# Side-chain edits in a minibinder for a MIP18 family-like protein

Our target was a bacterial MIP18 family-like domain-containing protein.

Target sequence: MSNDDDRSVRDFMPEPGGTTDLSAQAGASLPSGEEAADKSKIIEALRTVYDPEIPVNIYDLGLVYRSDIDHRGRVAVEMTLTAPACPVASEMPQWVADAVASVEGVGEVHVCLVWDPPWDQDMMSEDARLELGMF

Starting binder sequence: SPPSPREFLYRRAVAMHRYNRARWRRAGFSIEAQLERIRSLIYAIYGGYSERDLEDGLAEAFAEIRRQ

Folding the sequences together gives this model.
Amino acid sequence: MSNDDDRSVRDFMPEPGGTTDLSAQAGASLPSGEEAADKSKIIEALRTVYDPEIPVNIYDLGLVYRSDIDHRGRVAVEMTLTAPACPVASEMPQWVADAVASVEGVGEVHVCLVWDPPWDQDMMSEDARLELGMF
Amino acid sequence: SPPSPREFLYRRAVAMHRYNRARWRRAGFSIEAQLERIRSLIYAIYGGYSERDLEDGLAEAFAEIRRQ
């Protein structure tokens, strides 16, 4: 499976705006009468998802640009990657969707990979910076 | 006392290899692919350091990793 030719440099060196179609979905309609989860529960779930190459969760890395939940428990997440040419990170949107969909009070989850703005180390939390030996 | 920028970046690069090496080997990455991945990650995370410090730290780390 690894080192497959269909994961060539071309697949991981996209043109600007040419790789906006990576997304993931999970969950199902929230049952009638069930209360939607609080946003704080979504953030807790995001903190359980770790970058595969950097030992820090994606929320503290600053990879989550948007996380919204509505009254029907539908969640929309916009996230990015630390670098656009990361072959092991292509599965992360699905990991995020699955983790969020496991939260009580969450229904359908949609996770989109976005590239604007590009991720920058300034987006990391203080805890992430300390974990990585930064000031 | 804090290490120099070059020593800091060297330590970060070696640690990154240590963290990822088993996973990358299972995925079939050659040593050259692993080093290229380390370079990409170090620039993404620590790109605020000078180019000279980055390249010097990486060169020293790569020499160490190749000896392993």

Every structure and binding effect described here was computed, and none was measured.

## Arginine 23 to methionine

The first variant changed arginine 23 to methionine in the binder's first helix, and predicted binding was stronger. The model had been unable to place the starting design reliably, but now Met23 rested against the target's Pro52 and Val88. Those nonpolar side chains probably suited a flexible, greasy neighbour better than a charged one. This variant became the current lead.

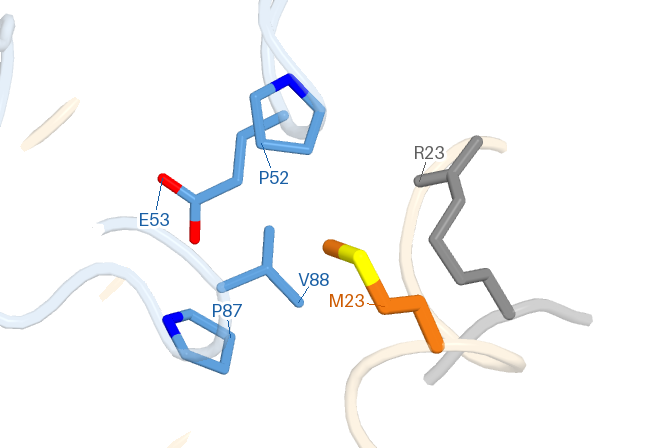
Binder arginine 23 (gray) to methionine (orange), with target Pro52, Glu53, Pro87 and Val88 in blue. Throughout, dashed lines are the polar contacts of just the one model drawn; the discussion ignores those that don't recur across predictions.

## Phenylalanine 8 to leucine

Earlier in that helix, changing phenylalanine 8 to leucine brought a large predicted loss. The ring had lain against the target's Gly133, and with leucine the binder's placement became uncertain. Glycine leaves its backbone exposed, and a flat ring may have covered that surface better than a branched side chain could.

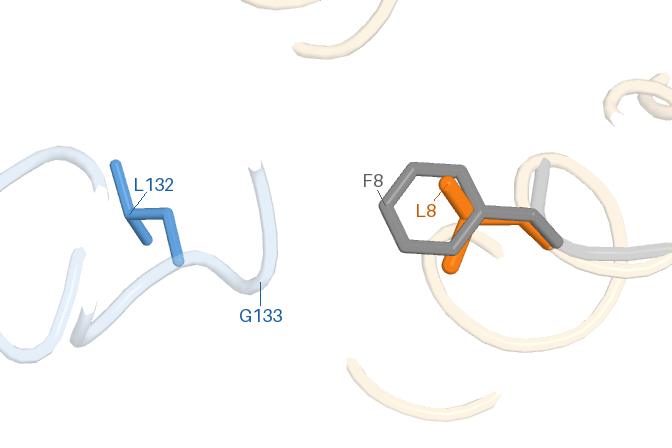
Binder phenylalanine 8 to leucine, overlaid on the earlier pose beside target Leu132 and Gly133.

## Leucine 41 to tyrosine

In the binder's second helix, leucine 41 to tyrosine was predicted to weaken binding sharply. Leu41 had leaned on the target's Glu53, whereas the variant had no dependable docking position. Tyrosine's longer, rigid side chain plausibly crowded this part of the interface, and Leu41 stayed.

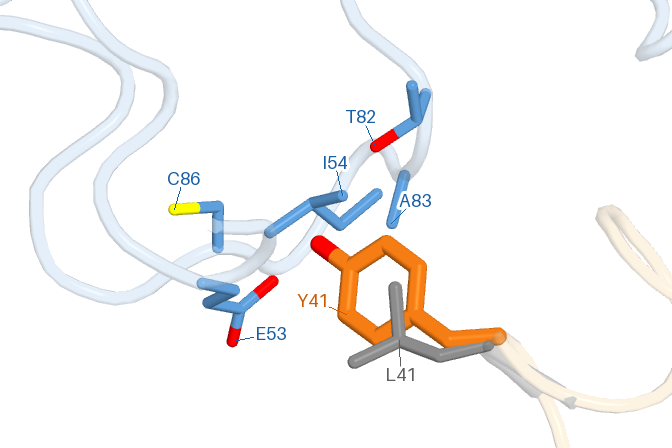
Binder leucine 41 to tyrosine, overlaid on the earlier pose near target Glu53, Ile54, Thr82, Ala83 and Cys86.

## Isoleucine 45 to threonine

One turn along, changing isoleucine 45 to threonine made the design far less likely to bind, by the model. Ile45 had made a hydrophobic contact with the target's Ile54, and no clear arrangement emerged without it. Threonine branches similarly but is smaller and carries a hydroxyl, so size and nonpolar character may both have mattered.

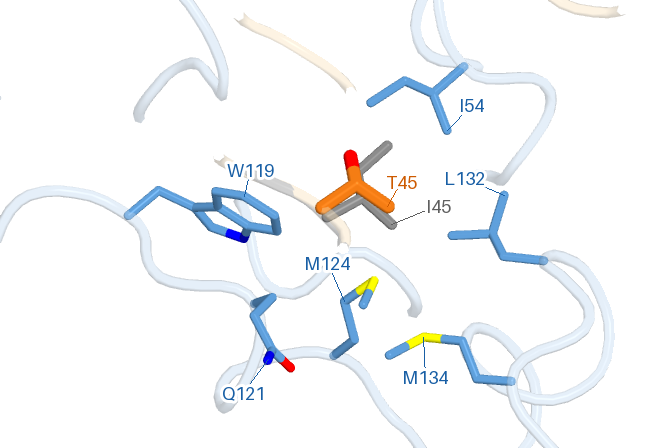
Binder isoleucine 45 to threonine, overlaid on the earlier pose among target residues including Ile54, Trp119 and Leu132.

## Arginine 37 to asparagine

Predicted binding was much weaker with arginine 37 to asparagine, also in the second helix. Arg37 had formed a salt bridge with the target's Glu53 and pressed against both that residue and Cys86. The variant could not be positioned with confidence. Asparagine, short and neutral, presumably lacked the reach and charge for the job.

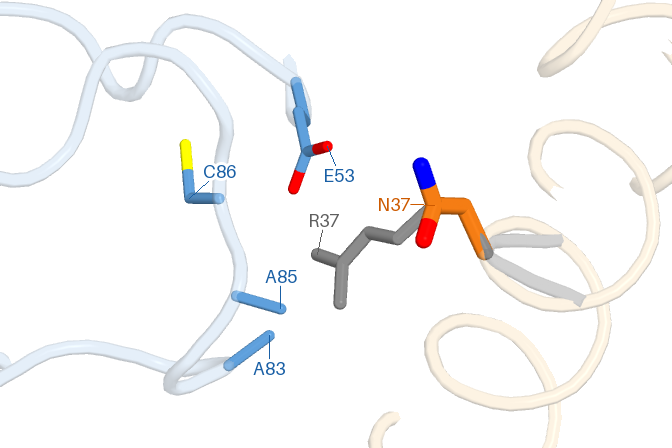
Binder arginine 37 to asparagine, overlaid on the earlier pose near target Glu53, Ala83, Ala85 and Cys86.

## Serine 40 to valine

Changing serine 40 to valine in the same helix gave a predicted gain. Serine had made no consistent contact with the target, and valine just grazed the target's Ala83. So light a touch hardly explained the result, although a little more nonpolar surface may have helped. Val40 joined Met23 in the current lead.

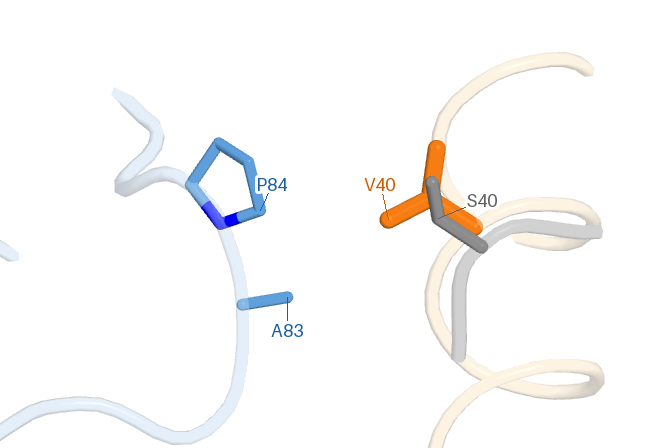
Binder serine 40 to valine, with target Ala83 and Pro84.

## Tryptophan 24 to arginine

Back in the first helix, tryptophan 24 to arginine produced a large predicted loss. Trp24 had both hydrogen-bonded to the target's Glu53 and lain against it, and the variant lacked a convincing placement. You might expect arginine to suit a glutamate, but charge apparently could not replace a rigid ring offering surface and a hydrogen bond together.

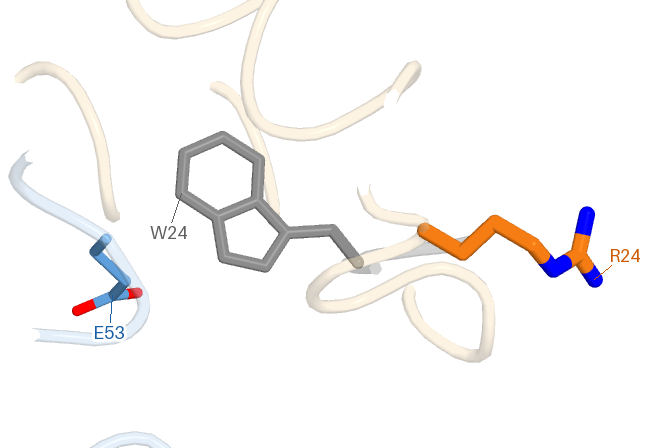
Binder tryptophan 24 to arginine, overlaid on the earlier pose beside target Glu53.

## Tyrosine 46 to leucine

Tyrosine 46 to leucine, in the second helix, was predicted to weaken binding. Leucine kept the contact with the target's Met134 but lost tyrosine's hydrogen bond to the backbone of target Leu132. Nearby, binder Ile45 now met Leu132, and the backbone of binder Gly47 hydrogen-bonded to target Gln121. Those additions seemingly fell short of compensating, and tyrosine stayed.

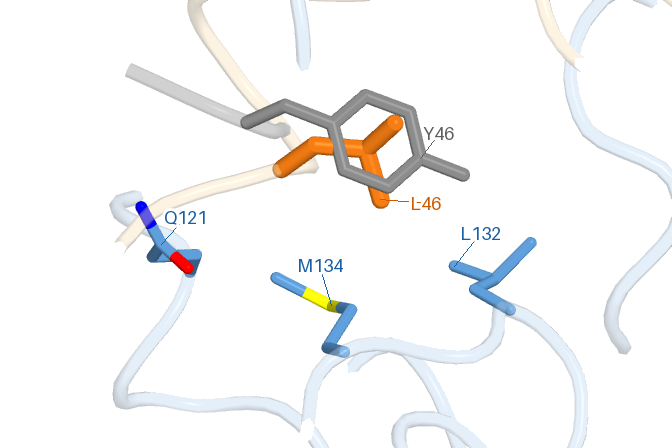
Binder tyrosine 46 to leucine, with target Gln121, Leu132 and Met134.

## Arginine 37 to leucine

By the model, the design was much less likely to bind after changing arginine 37 to leucine. Arginine's contacts with target Glu53 and Cys86 gave way to an uncertain placement. Leucine offered nonpolar bulk where asparagine had offered polarity, but neither could form the salt bridge, which suggested a need for length and positive charge.

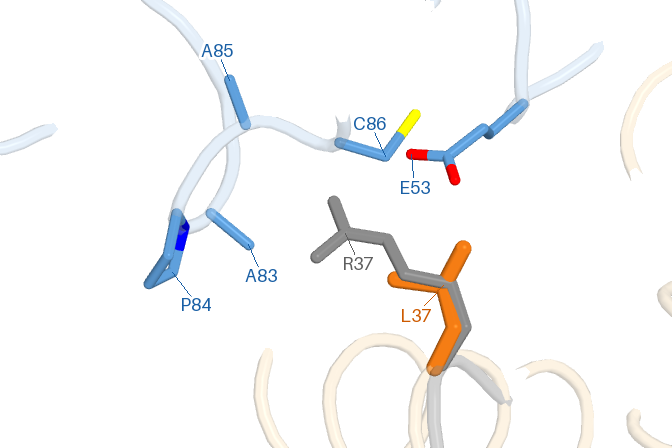
Binder arginine 37 to leucine, overlaid on the earlier pose near target Glu53 and Ala83 through Cys86.

## Arginine 12 to glutamine

With arginine 12 to glutamine, in the first helix, predicted binding was far weaker. Arg12 had only brushed the target's Glu131 and Leu132, and glutamine still brushed Leu132. The contacts did not account for so large an effect, though a lost electrostatic attraction to this acidic target was one possibility. The current lead kept arginine.

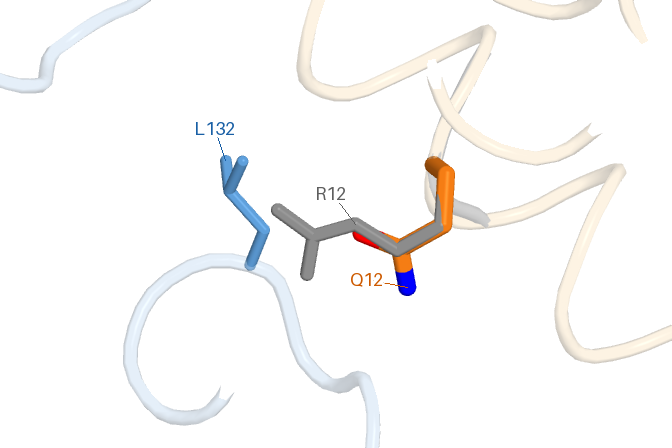
Binder arginine 12 to glutamine beside target Leu132, with the earlier binder overlaid on the variant's pose.

## Tyrosine 19 to phenylalanine

Further along that helix, tyrosine 19 to phenylalanine was predicted to strengthen binding. Both rings sat against the target's Glu53 and Pro55, so the contacts gave no clear reason. Perhaps removing the hydroxyl spared the cost of partly burying a polar group. Phe19 was carried into the current lead alongside Met23 and Val40.

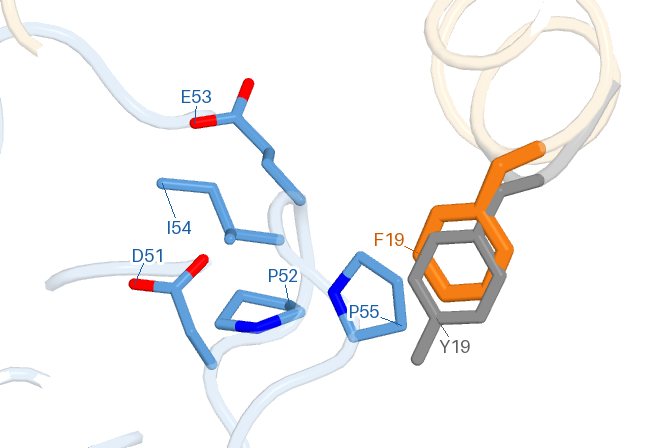
Binder tyrosine 19 to phenylalanine, with target Asp51 through Pro55.

## Arginine 37 to leucine, revisited

On this updated lead, arginine 37 to leucine again gave a large predicted loss. Here Arg37 had three partners on the target: Glu53 through a salt bridge, the Pro84 backbone through a hydrogen bond, and Cys86 through packing. The variant docked differently, with Leu37 against target Val9 and Met13. Arginine therefore seemed to help hold the binder in its original position.

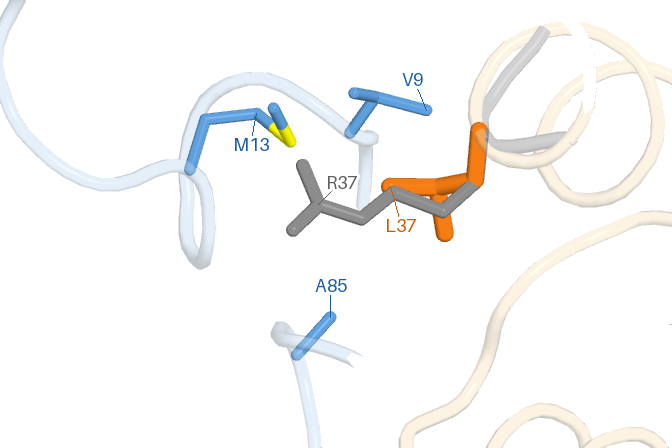
Binder arginine 37 to leucine near target Val9, Met13 and Ala85, with the earlier binder overlaid on the variant's pose.

## Alanine 44 to glycine

Changing alanine 44 to glycine, within the second helix, left predicted binding much weaker. Alanine had only skimmed the target's Thr82, Trp119 and Gln121, yet without its methyl group the model found no reliable fit. Glycine tends to destabilize helices, so the cost may have come from the binder's own structure as well as those faint contacts.

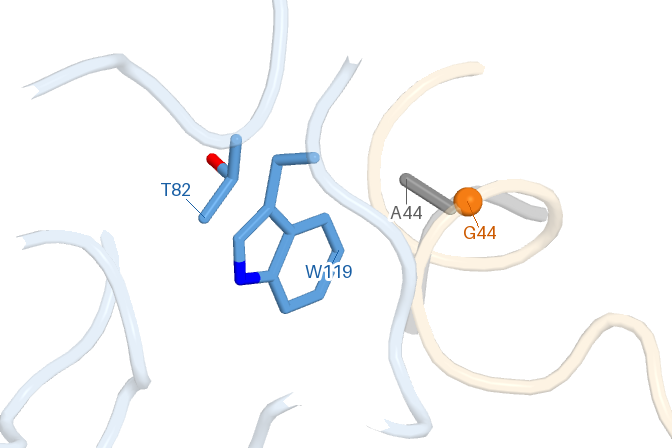
Binder alanine 44 to glycine, overlaid on the earlier pose near target Thr82 and Trp119.

## Phenylalanine 29 to isoleucine

In the loop between the binder's helices, phenylalanine 29 to isoleucine made binding less likely, by the model. Both side chains touched the target's Pro87, so keeping a partner was not enough. Aromatic rings often stack well on proline, which may have given phenylalanine its advantage, and it was retained.

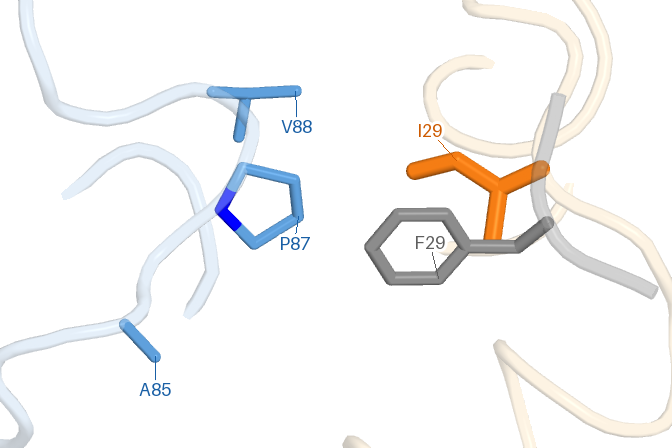
Binder phenylalanine 29 to isoleucine, with target Ala85, Pro87 and Val88.

## Glycine 48 to glutamine

Predicted binding was essentially unchanged by glycine 48 to glutamine, in the loop after the second helix. Glycine had lightly touched the target's Gln121, and glutamine added only a glancing contact with target Met134. This position appeared to have room to spare, but the edit was not carried forward.

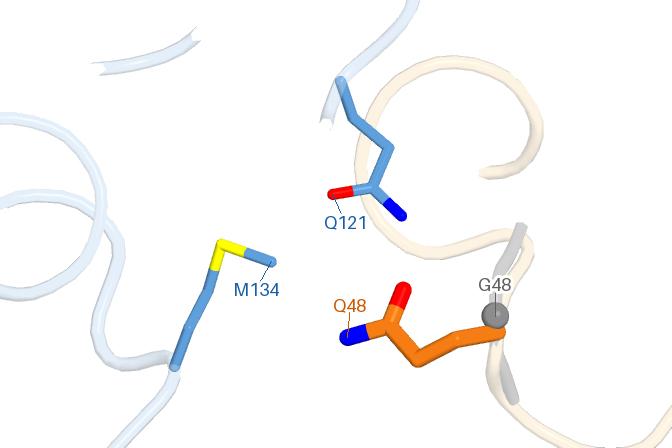
Binder glycine 48 to glutamine, with target Gln121 and Met134.

## Tyrosine 46 to glycine

Tyrosine 46 to glycine was predicted to weaken binding greatly. This binder position lost both its hydrogen bond to the target's Leu132 backbone and its packing against Met134, while binder Ile45 lost contact with target Ile54. In exchange, binder Phe8 reached Met134, and binder Arg12 lay against Leu132 and hydrogen-bonded to its backbone. The setback was larger than leucine's had been, plausibly because glycine also gave up the packing and loosened the helix.

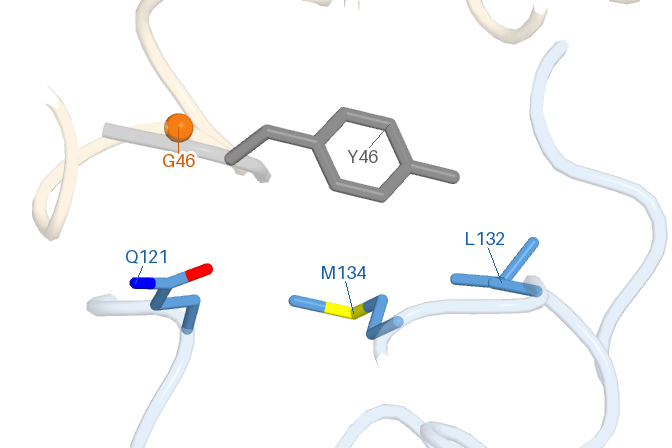
Binder tyrosine 46 to glycine, with target Gln121, Leu132 and Met134.

## The resulting design and what the target wanted

The best design in the series combined arginine 23 to methionine, serine 40 to valine and tyrosine 19 to phenylalanine. Its predicted binding was far stronger than that of the starting design, and its interface was modelled with confidence.

Final binder sequence: SPPSPREFLYRRAVAMHRFNRAMWRRAGFSIEAQLERIRVLIYAIYGGYSERDLEDGLAEAFAEIRRQ

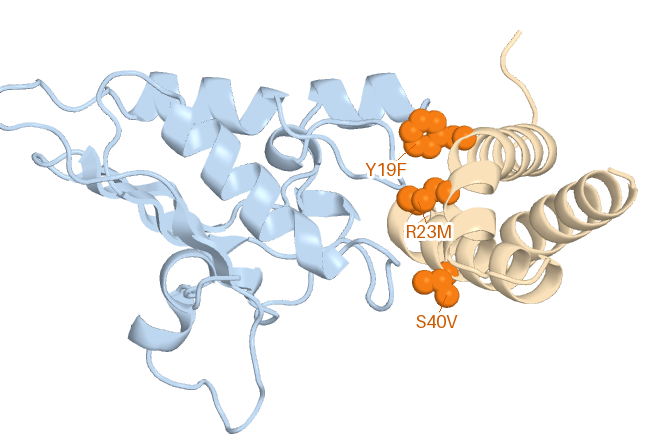
The whole final complex, with the target pale blue, the binder pale orange and the side chains that differ from the start as orange spheres.

So what did the predictions favor? First, they favored a binder that surrounded the target's Glu53. On the binder, the long, positive Arg37 supplied a salt bridge, Trp24 a hydrogen bond and a broad ring, and Phe19 and Leu41 nonpolar packing. Binder Asn20 hydrogen-bonded to the Glu53 backbone, although it was never varied.

Second, they favored nonpolar side chains against the target's loops: binder Met23 on Pro52 and Val88, an aromatic ring at binder position 29 on Pro87, binder Ile45 on Ile54, and binder Val40 near Ala83. At the target's C-terminal end, they preferred two binder aromatics, Phe8 over Gly133 and Tyr46 reaching both Met134 and the Leu132 backbone.

Finally, the predictions argued against replacing the binder's rings at 8, 24, 29 and 46 with the nonaromatic residues tried, or its arginines at 12 and 37 with shorter, neutral ones. They also disfavored tyrosine at 41, threonine at 45, and glycine at 44 or 46 in the second helix.